Editing an antibody against a winged helix DNA-binding protein

The surface this antibody covers runs from a helix into an exposed loop and across a neighboring helical patch. It belongs to a winged helix DNA-binding protein from Hymenobacteraceae, and the binder is an Fv, a pair of heavy and light variable domains.

Target: MNEASHLGLLIARTGLVLGKAVEKEFETANLDLTYQHFIFLNVLSKGNKLIQQDLADIVKIDKSAVLRVIAALEEKKLVERTGDTCDRRKKTLHLTALGKTLLKQALQIEHRINTKLQDGLAKEEVDTFVKVALHFRNKV

Starting binder: VH: QVQLQESGPGLVKPSQTLSLTCSFSGFSLSSRGMAVGWIRQPSGKGLEWLAYISSGGSTNYNPSLKSRLTISKDTSKNQVSLKITSVTAADTAVYFCARSEMLVIDYWGQGTLVTVSS VL: DIQMTQSTSSLSASVGDRVTITCRASQRLGLLLAWYQQKPGKAVKLLIYYQIELQSGVPSRFSGSGSGTDYTLTISSLQQEDFATYFCQQMKSSPWTFGQGTKLEIK

Computed backbone of the complex, before any changes:
């Protein structure tokens, strides 16, 4: 089998499998977070004064999906909107204190999984994989 | 409205397997983010977390007891069960089942006493 | 494993007193701490979660706070029904561990 002929499919399937593994570990830790929730929390932790359109642009998904994820995170009290405007779309989004705390827990889980995935690999293999992945992202 | 109730044998002989059942109402383990687990309290001692099982079937066990514990669920019956193998007098305790959501253990049963004795 | 220590095993106070119950963790917990009330023959009751959040149905005389590795449960004006044992619990990592408990006795 020549995996090199279908690198895009290989990467997509690998990403799906790894994302589900992370979600399973979130569930084991009693964290009700999807991988997409985790991505949003992480983006919000690094951004400044982001609105919902900024999240749509960063995550590359449509506005209706962004609205559903934000609503779920607000219901969990992990994200809140601030700003003195009647238009909710123009309110800025940020992590609550609980959101920051639980993101830290989720990041520790993701780090542990990442370390385990690298077990048995040479550093050169890992470095090469990173170079190749970044090269692909720059070609698209 | 959330209620949990433990049932168990009361008395178990050493070396046998202790089986406990938690029946609950007012919520379902089909909802993402819910877990049900077990905590025990030996007489005159503190609380010891044993295990929980999530709505997705993920299990988490206290490492000091993991080799002897099995937790399972029957979502259609709103039940969670715990088995503890090879019991000794040290397993004599009140056993509580409890619900947790996003790390919060918010509702507990009243507990059931299990005595390990010859 | 994170160790939780409640150095005071029993505490006596009178109705109307302000009471504090302390708990020390072997590492910083941030918001990941809960407080429970236990009375004989009754289900354990959650009082405070995420260090400061009051559970629904719990009287407002109960409050939580923390600094560093030290956490406190405060009862601002002790009532007759507050006679119980109080446990802290860390919510940070498995295994989820509890303090030994502080029995509050009303004079």
């Amino acid at each position: 089998m020549n995996e090199a002929s279908h690198l895009g499919l290989l990467i997509a399937r690998t990403g799906l499998v790894l994302g589900k593994a992370v979600e399973k570990e979130f569930e084991t830790a009693n964290l009700d977070l999807t991988y997409q929730h985790f991505i949003f929390l992480n983006v919000l932790s690094k951004g400044n004064k982001l609105i919902q359109q900024d999240l749509a642009d960063i995550v590359k998904i449509d506005k209706s999906a962004v609205l559903r994820v934000i609503a779920a995170l607000e219901e969990k009290k992990l994200v809140e909107r601030t700003g003195d405007t009647c238009d909710r779309r123009k309110k800025t989004l940020h992590l609550t204190a609980l959101g920051k705390t639980l993101l830290k827990q989720a990041l520790q889980i993701e780090h542990r999984i990442n370390t385990k995935l690298q077990d048995g690999l040479a550093k050169e293999e890992v470095d090469t994989f990173v170079k190749v992945a970044l090269h692909f992202r720059n070609k698209v | 409205q959330v209620q949990l109730q433990e049932s168990g044998p009361g008395l178990v002989k050493p070396s046998q397997t202790l089986s406990l059942t938690c029946s609950f109402s007012g919520f379902s383990l089909s909802s993402r983010g819910m877990a049900v687990g077990w905590i025990r309290q030996p007489s005159g001692k503190g609380l010891e977390w044993l295990a929980y099982i999530s709505s997705g079937g993920s299990t988490n066990y206290n490492p000091s007891l993991k080799s002897r514990l099995t937790i399972s669920k029957d979502t259609s019956k709103n039940q969670v069960s715990l088995k503890i193998t090879s019991v000794t007098a040290a397993d004599t305790a009140v056993y509580f089942c409890a619900r947790s959501e996003m790390l919060v253990i918010d509702y507990w049963g009243q507990g059931t006493l299990v005595t390990v004795s010859s | 494993d994170i160790q939780m220590t409640q150095s005071t095993s029993s505490l006596s106070a009178s109705v109307g007193d302000r009471v504090t119950i302390t708990c020390r963790a072997s590492q910083r917990l941030g918001l990941l701490l809960a407080w429970y009330q236990q009375k004989p023959g009754k289900a354990v009751k959650l009082l405070i979660y995420y260090q400061i959040e009051l559970q629904s149905g719990v009287p407002s005389r109960f409050s939580g706070s923390g600094s560093g590795t030290d956490y406190t449960l405060t009862i601002s004006s002790l009532q007759q029904e507050d006679f119980a044992t109080y446990f802290c619990q860390q919510m940070k990592s498995s295994p989820w561990t509890f303090g030994q408990g502080t029995k509050l006795e009303i004079k």

Heavy and light chain residues carry the prefixes H: and L:, and unprefixed residues are the target's. Numbering is sequential along each chain. Structures and outcomes alike come from comparing computed predictions, with nothing measured.

At the start, CDR-H2 lies against K24, E27 and T28 on the helix. CDR-H1 and CDR-H3 meet the loop around N30, L31 and D32, while the light chain covers A97, L98, T101 and Q105. Each variant is built from and compared with the best design so far, called the baseline.

1. Problem: Could H:S31T with H:S58A cost the binder some of its grip? Solution: No, the predicted grip tightens. H:S58 hydrogen-bonds to K24 and E27, whereas alanine rests against both and against T28, suggesting that nonpolar contact can replace those bonds. H:Y52 also settles against T28, although H:E101 comes near the like-charged D32. Heavy position 31 has no steady contact before or after, but its contribution cannot be separated out. Both edits enter the baseline.

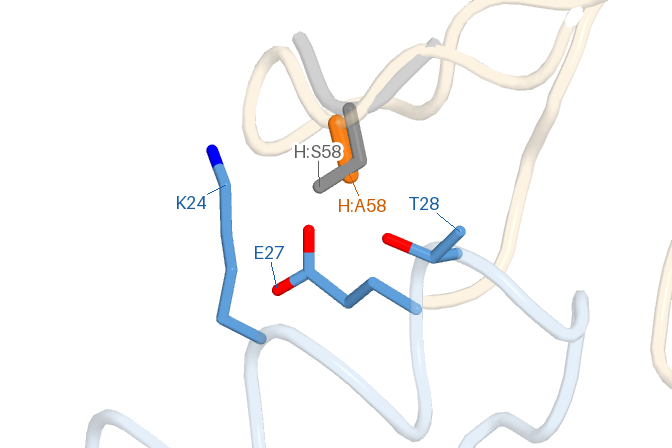
H:S58A beside K24, E27 and T28, with the old side chain gray, the new one orange and target residues blue. Dashes in these pictures mark polar contacts in a single prediction; the description keeps to bonds found in a majority of the models.

2. Problem: Would H:G33R with L:L32W mature affinity? Solution: No, predicted affinity erodes sharply. H:G33 only grazes N30 and D32, and L:L32 lies against T101 and Q105. With both enlarged, the binder cannot be placed reliably, perhaps because one or both sites lack room.

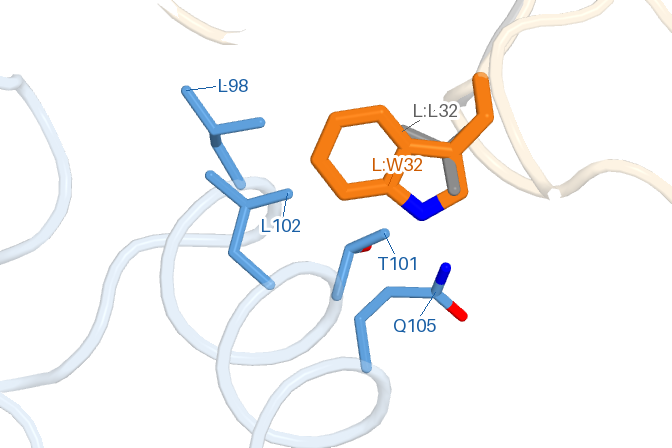
L:L32W overlaid on the baseline pose, near L98, T101, L102 and Q105.

3. Problem: Does the variant with H:G56R and H:A58W gain or lose affinity? Solution: It gains predicted affinity. Where glycine hardly reaches the helix, H:R56 lies along E27, forming a salt bridge and a backbone hydrogen bond with it. H:W58 covers K24 and E27 but gives up alanine's contact with T28. Charge pairing and the broad ring may each help, and both edits are carried forward.

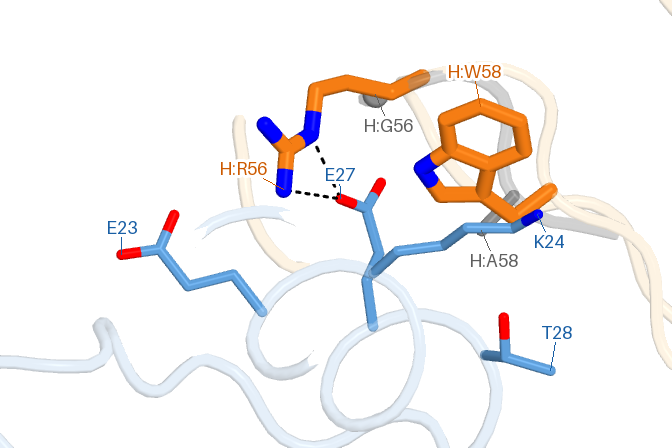
H:G56R and H:A58W beside E23, K24, E27 and T28.

4. Problem: How does L:L31F rate as a change to binding? Solution: Very harmful, the prediction says. This CDR-L1 leucine sits against A97 and L98, and phenylalanine leaves no dependable binding arrangement. Both side chains are hydrophobic, so size or shape probably matters here.

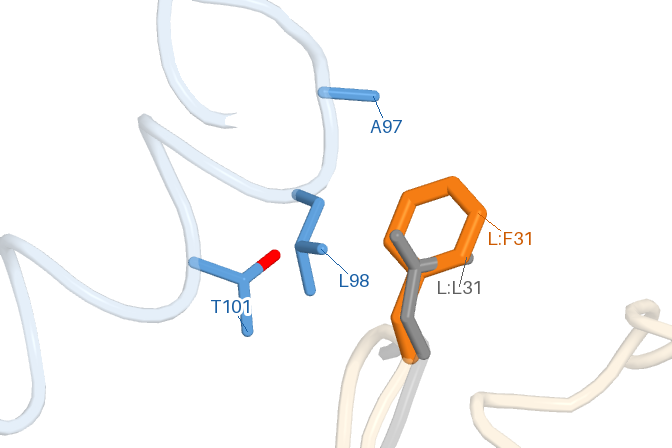
L:L31F beside A97, L98 and T101.

5. Problem: Do H:W58S and H:M102E make a weaker or stronger partner? Solution: Much weaker, as modelled. The edits remove the ring covering K24 and E27 and put a charge where methionine touches L31, D32, K76 and L102. No convincing complex emerges. Glutamate may sit badly among leucines and an aspartate, though either edit could be responsible.

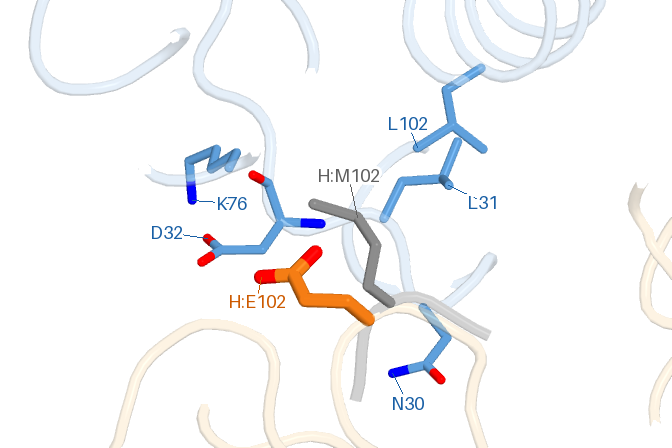
H:M102E overlaid on the baseline pose, among N30, L31, D32, K76 and L102.

6. Problem: Could H:L103T cost the binder some grip? Solution: Yes, the predicted grip loosens greatly. In CDR-H3, H:L103 nestles against N30 and L31 while its backbone hydrogen-bonds to N30. With threonine, the binder's placement becomes uncertain. A shorter, more polar side chain may fail to supply the packing that holds this backbone in position.

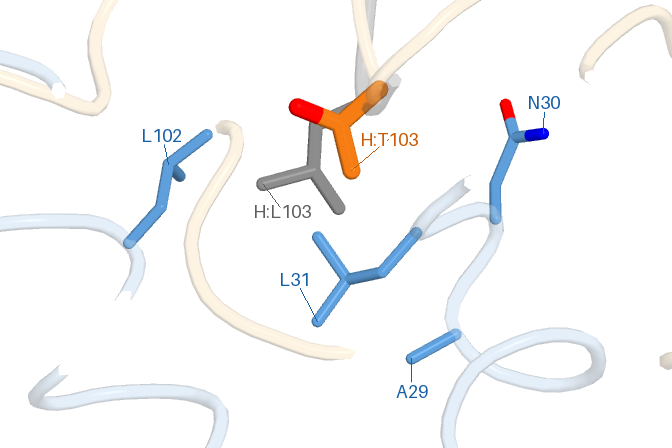
H:L103T beside A29, N30, L31 and L102.

7. Problem: Would H:S100R with H:L103T count as affinity maturation? Solution: No, computed affinity falls steeply. The small serine that hydrogen-bonds to N30 is replaced along with the leucine, and no trustworthy pose remains. H:L103T is damaging alone, so this shows only that arginine does not rescue it.

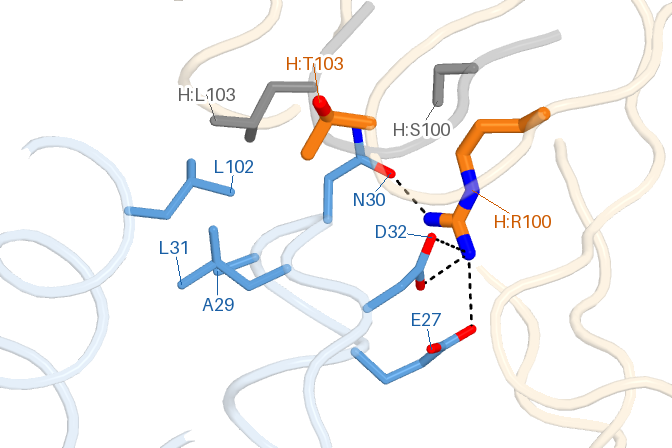
H:S100R and H:L103T with E27, A29, N30, L31, D32 and L102.

8. Problem: Does the H:M102K variant gain or lose affinity? Solution: It loses a great deal of predicted affinity. Methionine fits among L31, D32, K76 and L102, with its backbone bonded to that of N30, while the lysine variant finds no clear seat. Lysine is similarly long and flexible, which suggests that this partly hydrophobic site tolerates charge poorly.

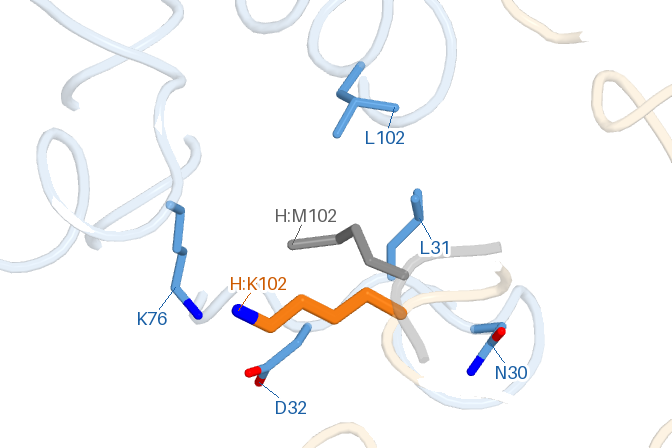
H:M102K overlaid on the baseline pose, among N30, L31, D32, K76 and L102.

9. Problem: How do H:M102H and L:K92Q rate for binding? Solution: Strongly harmful, by prediction, with no reliable complex to inspect. L:K92 bonds to Q105 through its backbone, which glutamine could also do. Suspicion therefore leans toward the rigid, polar histidine replacing methionine against L31 and L102, though neither edit is isolated.

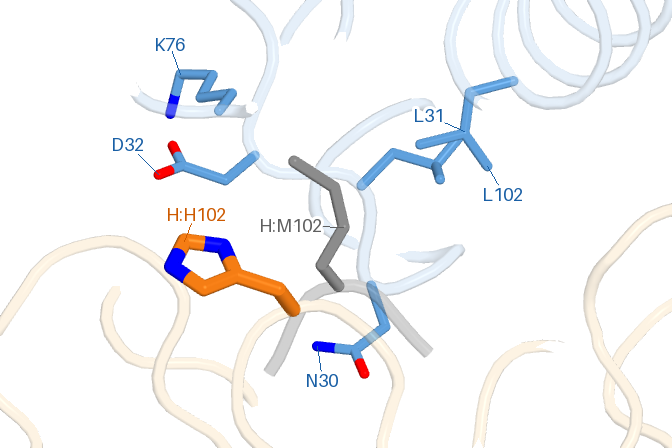
H:M102H overlaid on the baseline pose, among N30, L31, D32, K76 and L102.

10. Problem: Is the variant with H:Y52E and H:L103D a weaker or stronger partner? Solution: Far weaker, it is predicted. H:Y52 leans on T28 and N30 and hydrogen-bonds to their backbones, while H:L103 meets N30 and L31. The new binding geometry is unresolved. Either acid could lose packing and be costly to shield from water.

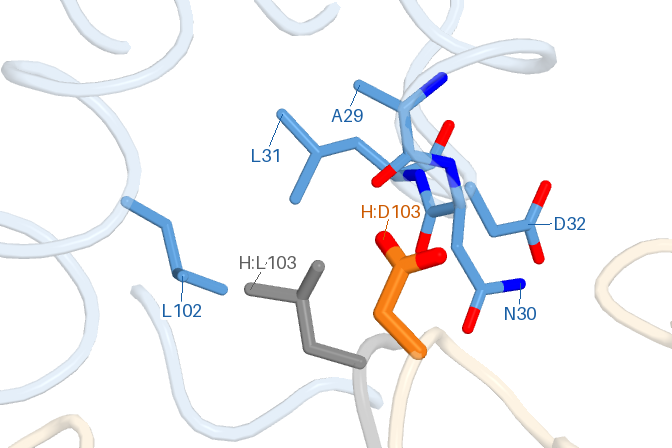
H:L103D overlaid on the baseline pose, near A29, N30, L31, D32 and L102.

11. Problem: Could H:R32H with H:S54G cost some grip? Solution: Yes, the modelled grip slackens badly, leaving the pose in doubt. H:R32 forms a salt bridge with D32, and H:S54 hydrogen-bonds to E27. Histidine is shorter and mostly neutral, and glycine has no hydroxyl, so the hold on both acids plausibly suffers.

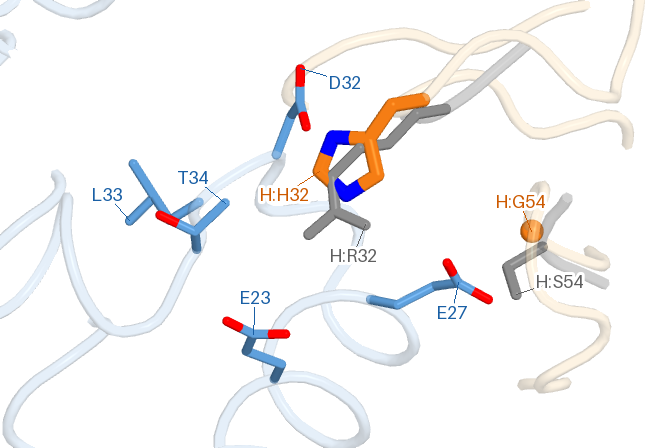
H:R32H and H:S54G with E23, E27, D32, L33 and T34.

12. Problem: Would H:E101Y be an affinity-maturing edit? Solution: Yes, predicted affinity rises substantially. Glutamate merely brushes N30, whereas tyrosine lies against D32 and hydrogen-bonds to both D32 and K76. Removing a negative charge near D32 probably helps too. Nearby, H:R32 adds packing against D32 and the H:G33 backbone bonds to N30, while H:M102 loses its packing with L102 and H:L103 its packing with N30. The edit joins the baseline.

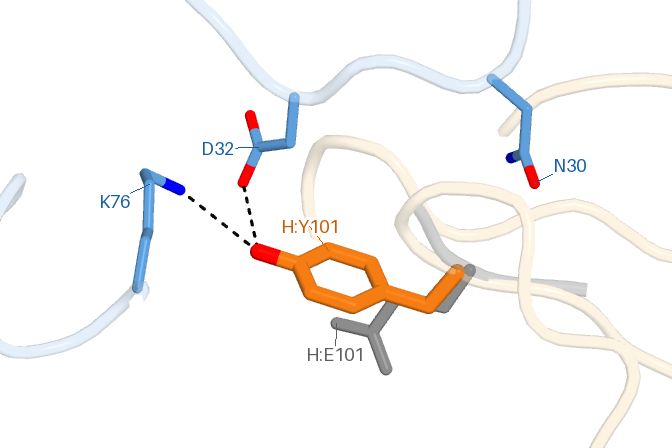
H:E101Y beside N30, D32 and K76.

13. Problem: Does H:R32L gain or lose affinity against the baseline? Solution: It loses heavily in the prediction. Arginine both presses against D32 and pairs with its charge, while leucine makes only glancing contact. This single edit points to the value of a long, positive side chain here.

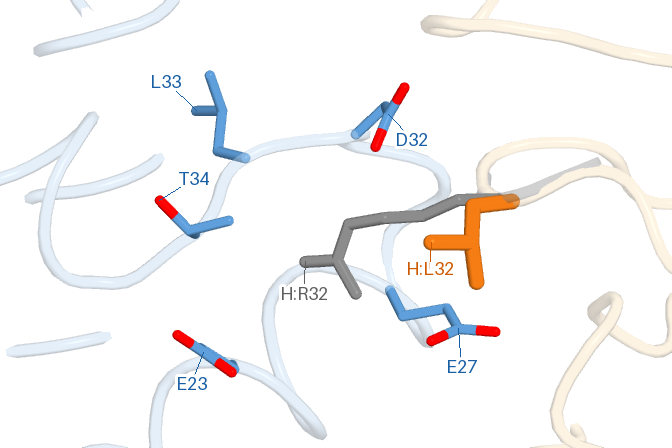
H:R32L with E23, E27, D32, L33 and T34.

14. Problem: How do H:W58E and H:Y101F rate for binding? Solution: Very harmful, as computed, with no well-defined complex. Glutamate replaces the ring over K24 and E27 and may repel the latter. Phenylalanine lacks the hydroxyl that presumably links tyrosine to D32 and K76. Either could explain the loss.

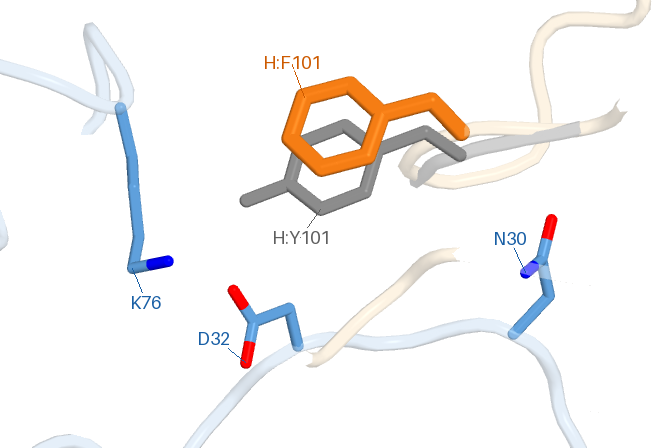
H:Y101F overlaid on the baseline pose, near N30, D32 and K76.

15. Problem: Do H:R56D and H:L103M yield a weaker or stronger partner? Solution: A much weaker one is predicted, and its position on the target is unclear. Aspartate swaps the salt bridge with E27 for likely repulsion. Methionine stays hydrophobic but may fit L31 differently from leucine, and its share of the loss is unknown.

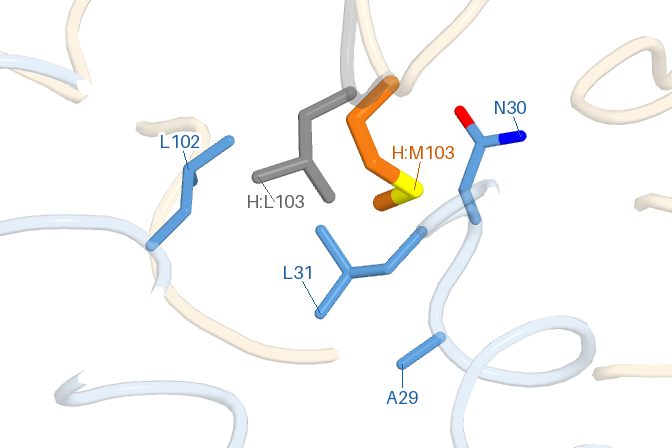
H:L103M overlaid on the baseline pose, near A29, N30, L31 and L102.

16. Problem: Could H:S100A with L:K92V cost the binder any grip? Solution: No, the predicted grip stays about the same. H:A100 lacks serine's hydroxyl but bonds to N30 through its backbone, and L:V92 keeps the backbone bond to Q105. H:M102 adds a backbone bond to N30, and L:W96 meets A29. Reliance on backbone atoms may explain the tolerance. Neither edit is kept.

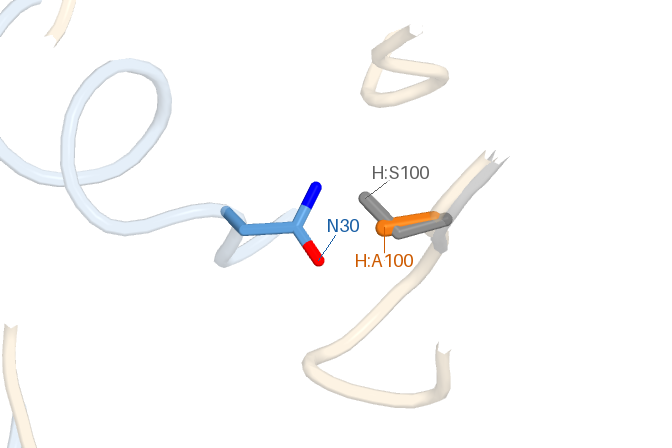
H:S100A beside N30.

The best design overall is variant 12, which differs from the start by H:S31T, H:G56R, H:S58W and H:E101Y. It is predicted to bind far better than the starting antibody, with moderate confidence in the modelled interface.

Final binder: VH: QVQLQESGPGLVKPSQTLSLTCSFSGFSLSTRGMAVGWIRQPSGKGLEWLAYISSRGWTNYNPSLKSRLTISKDTSKNQVSLKITSVTAADTAVYFCARSYMLVIDYWGQGTLVTVSS VL: DIQMTQSTSSLSASVGDRVTITCRASQRLGLLLAWYQQKPGKAVKLLIYYQIELQSGVPSRFSGSGSGTDYTLTISSLQQEDFATYFCQQMKSSPWTFGQGTKLEIK

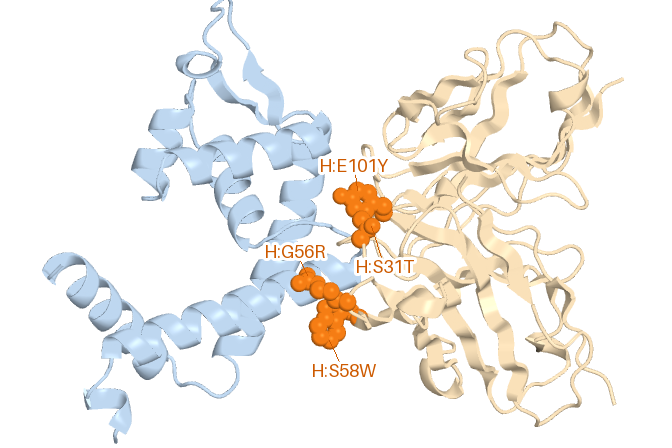
The whole final complex, with the target pale blue, the binder pale orange and side chains that differ from the start as orange spheres.

For this target, the predictions favor a binder centered on the loop from N30 to D32. H:M102 and H:L103 supply hydrophobic side chains against L31 and backbone bonds to N30, with H:Y52 alongside. D32 is best served by positive H:R32 and aromatic, hydrogen-bonding H:Y101. On the helix, the favored combination surrounds E27 with H:S54, positive H:R56 and broad H:W58, while the light chain keeps its leucines, L:L31 and L:L32, on the patch from A97 to Q105.

Heavy position 100 and light position 92 appear to accept alanine and valine together. The predictions discourage charge at heavy position 102, threonine at 103, loss of the arginine at 32 and phenylalanine at light position 31. Less directly, the paired edits warn against placing acids near E27 or D32.